Tuning a helical minibinder against HNHc

The starting design is an 80-residue minibinder that lays two helices against its target, HNHc. All structures and binding effects described here come from computation, not measurement.

Target sequence: MRPRKGLRARTPLKRYTPLKKQGKKGAKYERELNRVRKQVRERDEDRCILCYQPYQEIHHIVPRSAGGTNDLDNLCCLCWECHHTRAHGSNAKEIQKVLQQLIRQKK

Starting design: SEKEEIERFALKIMLKLAKRIKARAEAEGGLSLAEEREIAKKKLLEAREHYREELGREIPKAVLEKFLTELFGPPSPASQ

A model of the two together, with the target as the first chain:
């Protein structure tokens, strides 16, 4: 019978993001997000809201880390190129403003 | 105005889209420059119509042809 040993290379990430401990919340979270993703796809016609090319992902306009929600008015379809443009450099806040304006125009 | 800001940003997006198509064509090969130009033209025209529907304004086709000519050269005689 092996005694319990502490792992020498403990990964604090396991304690920081225990997704398995939040399995119920994680699974419910994903179901809710997938439901809203369908609504976003219908609104955006499966197209990138910036360039109108086929989308590759559904983007949080205000990031979750900054308190962004999973609501329809905070999500949009983007192609990989437009998402890549957002991720590179000082354009991120300008793009966020433009996305918010475009979503309001669709109403 | 907000619409003018969105239009200016839309032109940036369209130019970046055209540049991305060119870079992909250069990396992949397999299509002629004229063929890639036509692909880029189609995608730019789709984006133009999208912004016309959302903004109620038409970005001039001449602006798109300027982007295409700068990046891919003039239209092929065979495509005309």
């Amino acid at each position: 019978m092996r005694p319990r040993k502490g792992l020498r290379a403990r990964t604090p990430l396991k304690r920081y993001t225990p997704l398995k401990k939040q399995g119920k919340k994680g699974a419910k979270y994903e179901r809710e997000l997938n439901r809203v993703r369908k609504q976003v796809r219908e609104r955006d016609e499966d197209r990138c809201i910036l360039c109108y090319q086929p989308y590759q992902e559904i983007h949080h306009i205000v990031p979750r880390s900054a308190g962004g929600t999973n609501d329809l008015d905070n999500l949009c379809c983007l192609c990989w190129e437009c998402h890549h443009t957002r991720a590179h450099g000082s354009n991120a806040k300008e793009i966020q403003k433009v996305l918010q304006q475009l979503i309001r125009q669709k109403k | 105005s907000e619409k003018e800001e969105i239009e200016r940003f839309a032109l940036k997006i369209m130019l970046k889209l055209a540049k991305r198509i060119k870079a992909r064509a250069e990396a992949e090969g397999g299509l002629s420059l004229a063929e890639e130009r036509e692909i880029a033209k189609k995608k730019l025209l789709e984006a133009r119509e999208h912004y016309r529907e959302e903004l109620g304004r038409e970005i001039p086709k001449a602006v798109l042809e300027k982007f295409l000519t700068e990046l891919f050269g003039p239209p092929s005689p065979a495509s005309q």

On the binder's first helix, Phe9 and Ile13 cover a nonpolar patch around target Leu50, while Arg20 and Arg24 meet target Glu81. The second helix follows the target loop from Ile49 to Gln53 and reaches target Lys106. Each trial mutates the best design so far, called the reference, and is judged against it.

The first trial is L55F, at a second-helix leucine with no steady target contact. Does the variant bind more tightly than the reference?

Prediction: No, binding is weaker. The variant finds no reliable placement on the target, so contacts cannot explain the loss.

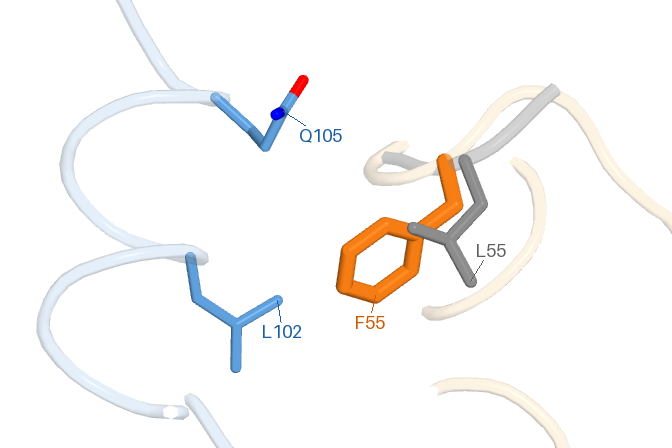
L55F overlaid on the reference pose near target Leu102 and Gln105, with the old side chain gray, the new one orange and target residues blue. Each close-up shows one of several predicted models, with close polar atoms joined by dashes; the text counts only contacts that most of the models share.

Binder Tyr51, on the second helix, rests against target Leu50 and hydrogen-bonds to its backbone. Does a Y51L variant hold on as well?

Prediction: No, it holds on less well, and its position is uncertain. Leucine offers neither the ring nor the hydroxyl, and either could matter.

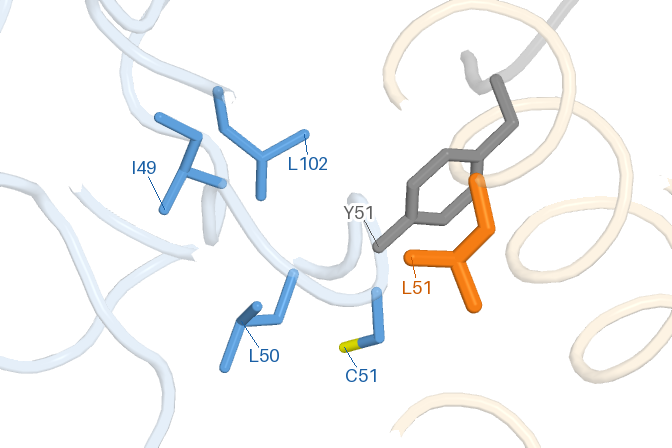
Y51L with target Ile49, Leu50, Cys51 and Leu102.

Y51F keeps that ring, removing only the hydroxyl that bonds to target Leu50. How is binding affected?

Prediction: Negatively, again without a dependable pose. Both replacements lack the hydroxyl, which suggests that the backbone hydrogen bond helps anchor this helix.

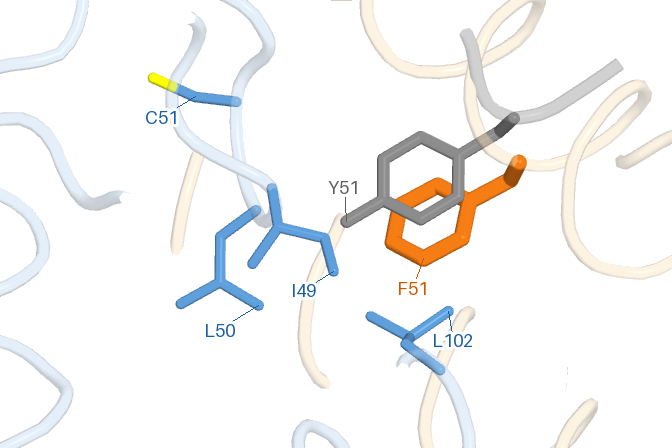
Y51F with target Ile49, Leu50, Cys51 and Leu102.

F9Y adds a hydroxyl to the first-helix ring lying against target Leu50, Ile95 and Val98. What would you expect?

Prediction: Likely weaker binding. No clear pose emerges, but burying a polar group among these greasy side chains is plausibly costly.

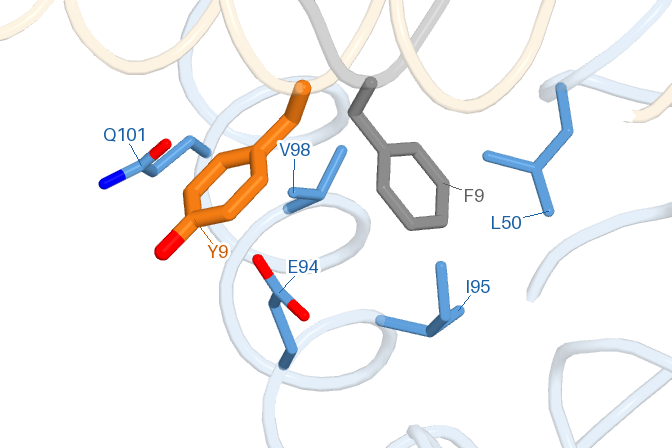
F9Y with target Leu50, Glu94, Ile95, Val98 and Gln101.

E2Q and A47L come together. First-helix Glu2 grazes target Gln101, and second-helix Ala47 sits against target Cys51. Does the pair tighten binding?

Prediction: No, binding is weaker and the placement unresolved. Leucine may crowd the target loop, though neither mutation is tested alone.

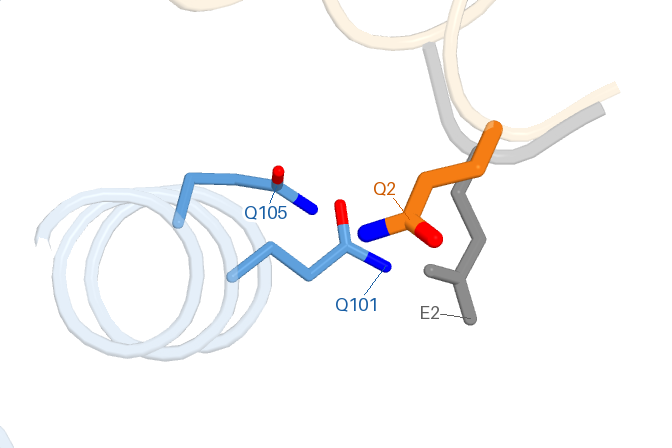
E2Q overlaid on the reference pose near target Gln101 and Gln105.

E53R reverses the charge of a second-helix residue with no lasting target contact. Does the binder hold on as well as before?

Prediction: Yes, and far better, making this the new reference. Binder Arg53 hydrogen-bonds to target Tyr52, and its positive charge probably suits nearby target Glu45 better than an acid does.

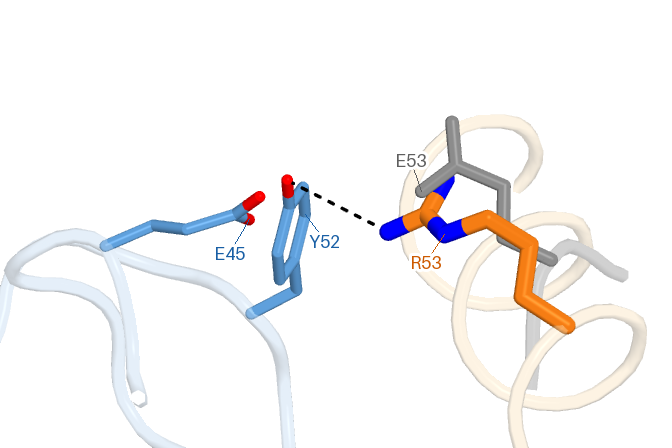
E53R with target Glu45 and Tyr52.

K16A trims a first-helix lysine that only brushes target Thr85. What happens to binding?

Prediction: It improves, and the mutation is carried forward. Ala16 makes no steady contact here, so contacts do not explain the gain. Alanine's preference for helices may contribute.

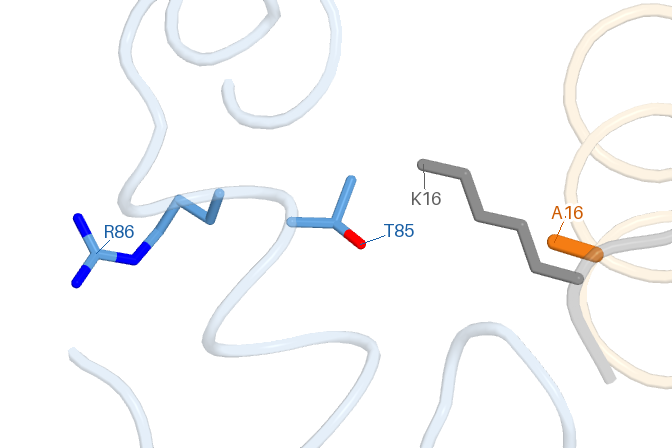
K16A with target Thr85 and Arg86.

E54N and L55F change neighbors on the second helix. Glu54 forms a salt bridge with target Lys106, while Leu55 now skims target Leu102. What should we expect?

Prediction: Probably stronger binding, and both join the reference. Asn54 hydrogen-bonds to target Lys106, and Phe55 nestles against target Ile49, Leu102 and Lys106. Binder Arg57 gains a hydrogen bond to target Gln105, while binder Lys43 loosens from target Gln53. The added packing looks useful, but L55F alone scored as a loss in the starting design, so any benefit seems to depend on the other mutations present.

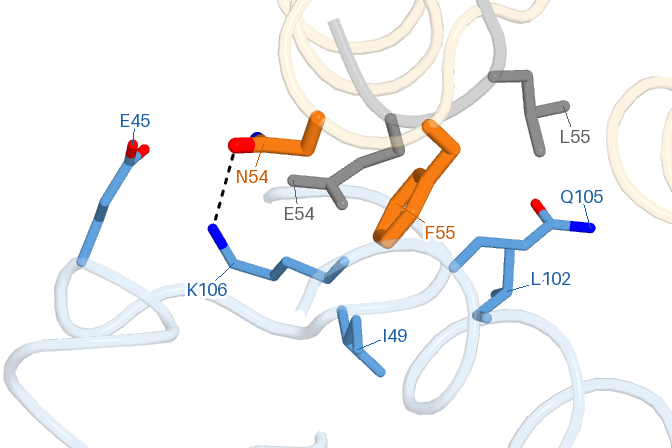
E54N and L55F with target Glu45, Ile49, Leu102, Gln105 and Lys106.

I13F enlarges a first-helix residue that contacts target Leu50, Cys51 and Cys82. Is binding tighter?

Prediction: No, it is weaker. The ring trades target Cys51 for Thr85, and binder Phe9 loses target Leu50, suggesting that the bulk disturbs neighboring packing.

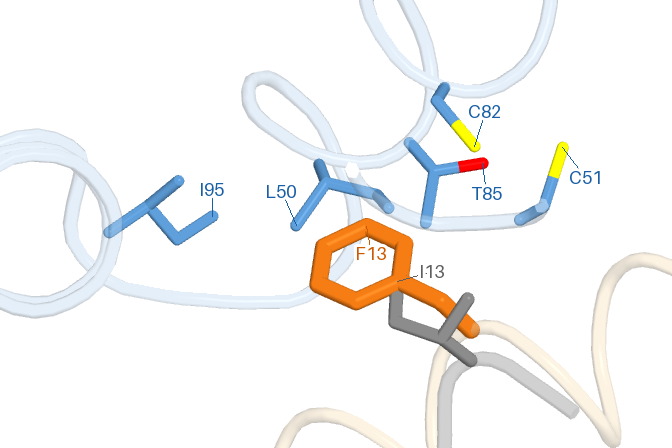
I13F with target Leu50, Cys51, Cys82, Thr85 and Ile95.

N54R replaces the second-helix asparagine bonded to target Lys106. Does the variant keep its grip?

Prediction: No, it holds on far less well. Arg54 bonds to the backbone of target Arg43 and pairs with target Asp44, but sits near Arg43's positive charge. Binder Glu2, Ile13 and Phe55 also lose contacts, so repulsion and a shifted fit may both contribute.

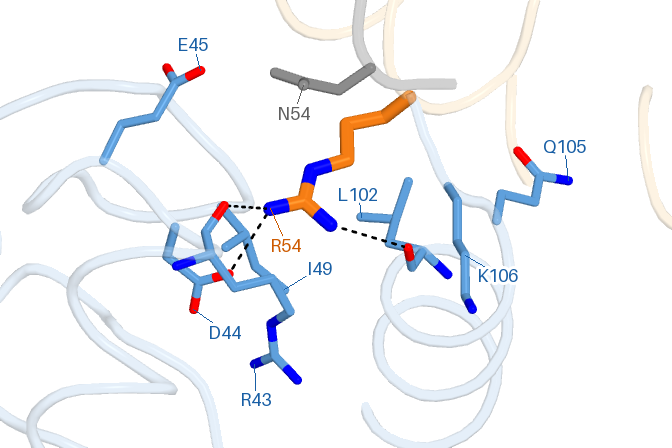
N54R with target Arg43, Asp44, Glu45, Ile49 and Lys106.

Second-helix His50 hydrogen-bonds to the backbone of target Ile49 and leans on that residue and target Tyr52. How does H50E affect binding?

Prediction: Very negatively, leaving no trustworthy pose. Glutamate has no ring and, when charged, cannot donate a hydrogen bond, so it probably fails at both jobs.

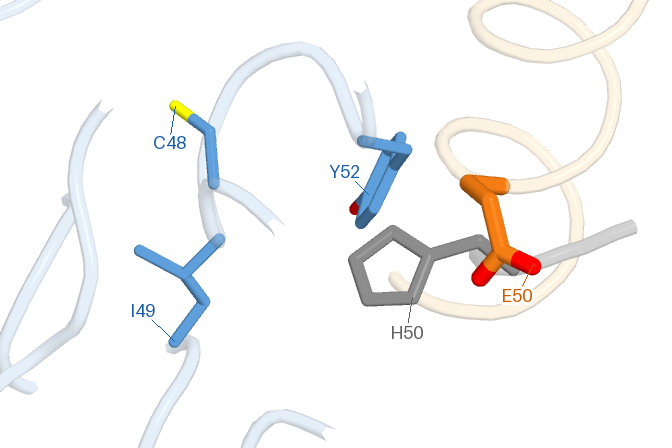
H50E with target Cys48, Ile49 and Tyr52.

I6T puts a smaller, polar residue where first-helix Ile6 meets target Gln101. What would you expect?

Prediction: Weaker binding, most likely. Thr6 touches target Gln101 and Leu102, so no lost contact explains it. Threonine may bury less nonpolar surface or support the helix less well.

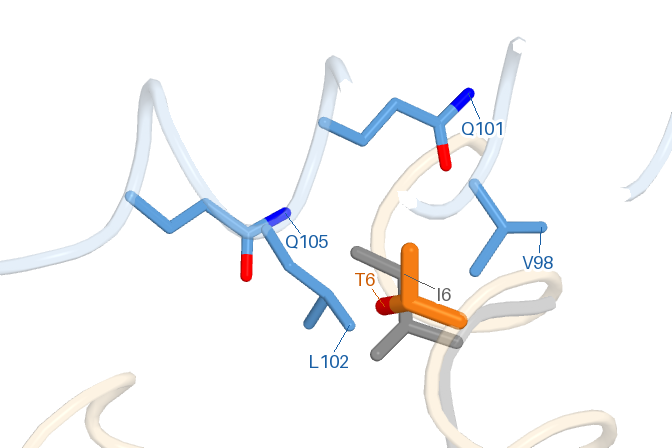
I6T with target Val98, Gln101, Leu102 and Gln105.

A47I enlarges the second-helix alanine, now in faint contact with target Cys51 and Tyr52. Does it bind more tightly?

Prediction: No, more weakly. Ile47 presses on target Cys51, but binder Ile13 loses target Cys82 and binder Leu17 loses target Gln53. The extra bulk may lift the first helix, in keeping with the earlier loss involving A47L.

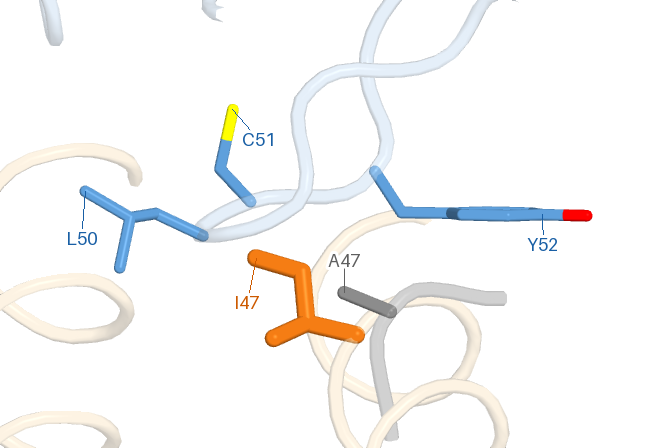
A47I with target Leu50, Cys51 and Tyr52.

R20K swaps the first-helix arginine lying against target Glu81 for lysine. Does the binder hold on as well?

Prediction: Yes, about as well, and the reference stays. Lys20 only just reaches target Glu81, and binder Glu2 loses its salt bridge to target Arg104. Keeping the positive charge may be enough.

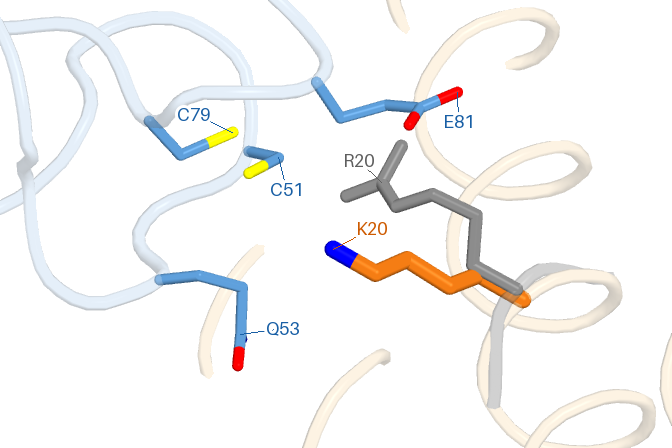
R20K with target Cys51, Gln53, Cys79 and Glu81.

R20H changes that same partner of target Glu81, while K43L replaces a second-helix lysine that grazes target Gln53. How does binding respond?

Prediction: It falls sharply, with no settled pose. Histidine is mostly neutral, so lost charge is a plausible cause, but the two mutations cannot be separated.

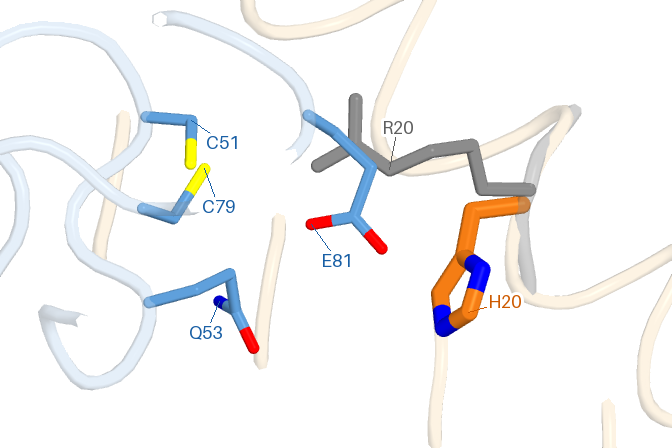
R20H overlaid on the reference pose near target Cys51, Gln53, Cys79 and Glu81.

R20W alone puts a large aromatic ring in place of the arginine beside target Glu81. What should we expect?

Prediction: Probably much weaker binding, with the placement again unclear. Together, the variants here suggest a need for a flexible, positive side chain.

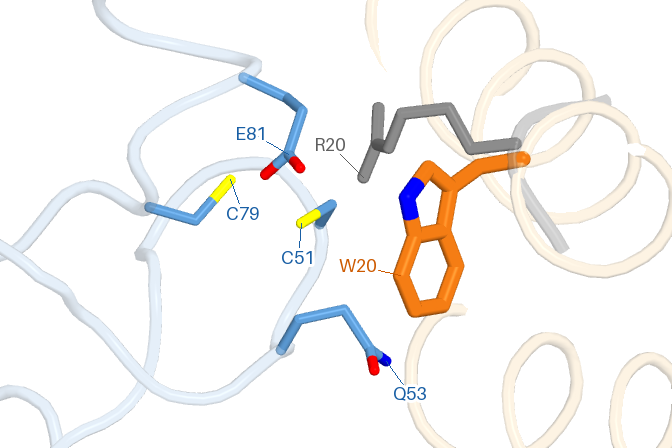
R20W overlaid on the reference pose near target Cys51, Gln53, Cys79 and Glu81.

Binder Arg57, in the loop after the second helix, hydrogen-bonds to target Gln105. Does R57I tighten binding?

Prediction: Yes, and it becomes the reference. Ile57 merely brushes target Leu102, but binder Glu2 and Lys3 now engage target Gln105, and binder Glu5 hydrogen-bonds to target Gln101. Removing arginine may free that stretch of target helix for the binder's first helix.

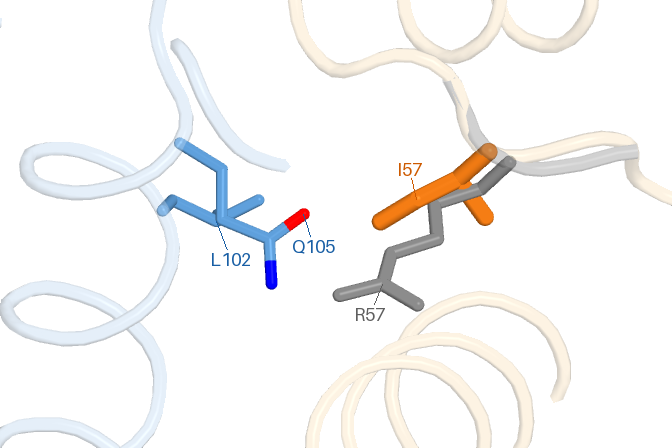
R57I with target Leu102 and Gln105.

I13V shortens the first-helix isoleucine touching target Leu50, Cys51, Cys82 and His88. Does the variant hold on as well?

Prediction: Yes, about equally, so the reference keeps isoleucine. Val13 retains target Leu50 and Cys51, which may be the contacts that count here.

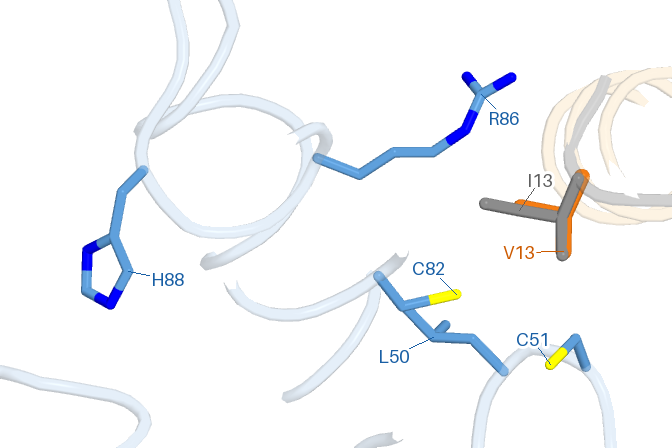
I13V with target Leu50, Cys51, Cys82, Arg86 and His88.

The best design of the series carries K16A, E53R, E54N, L55F and R57I. It is predicted to bind far better than the start, with a confidently modelled interface.

Final design: SEKEEIERFALKIMLALAKRIKARAEAEGGLSLAEEREIAKKKLLEAREHYRRNFGIEIPKAVLEKFLTELFGPPSPASQ

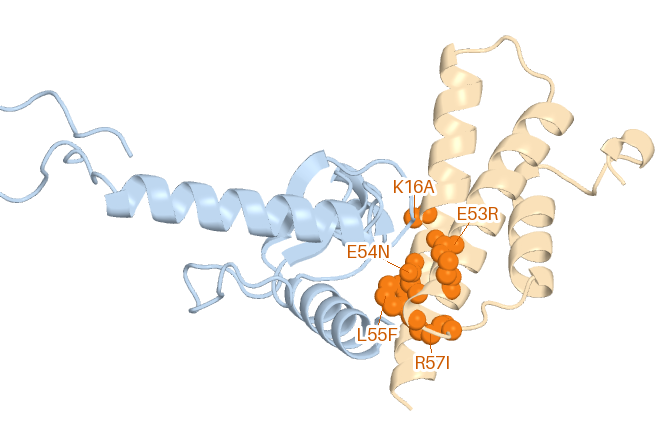
The final complex, with the target pale blue, the binder pale orange and side chains that differ from the start as orange spheres.

Against this target, the predictions favor a nonpolar core beside backbone hydrogen bonds. Binder Phe9 and an isoleucine or valine at 13 cover the patch around target Leu50, while binder Ile6 meets target Gln101 and Leu102. Binder His50 and Tyr51 supply rings that also bond to the backbone of target Ile49 and Leu50.

Around that core, they favor a positive binder residue at 20 for target Glu81, arginine at 53 for target Glu45 and Tyr52, and Asn54 together with Phe55 near target Lys106. Alanine is preferred at binder positions 16 and 47, and isoleucine over arginine at 57. On the binder, they argue against added hydroxyls at 6 and 9, a ring at 13, bulk at 47, tryptophan at 20, arginine at 54, and giving up the hydrogen-bond donors at 50 and 51.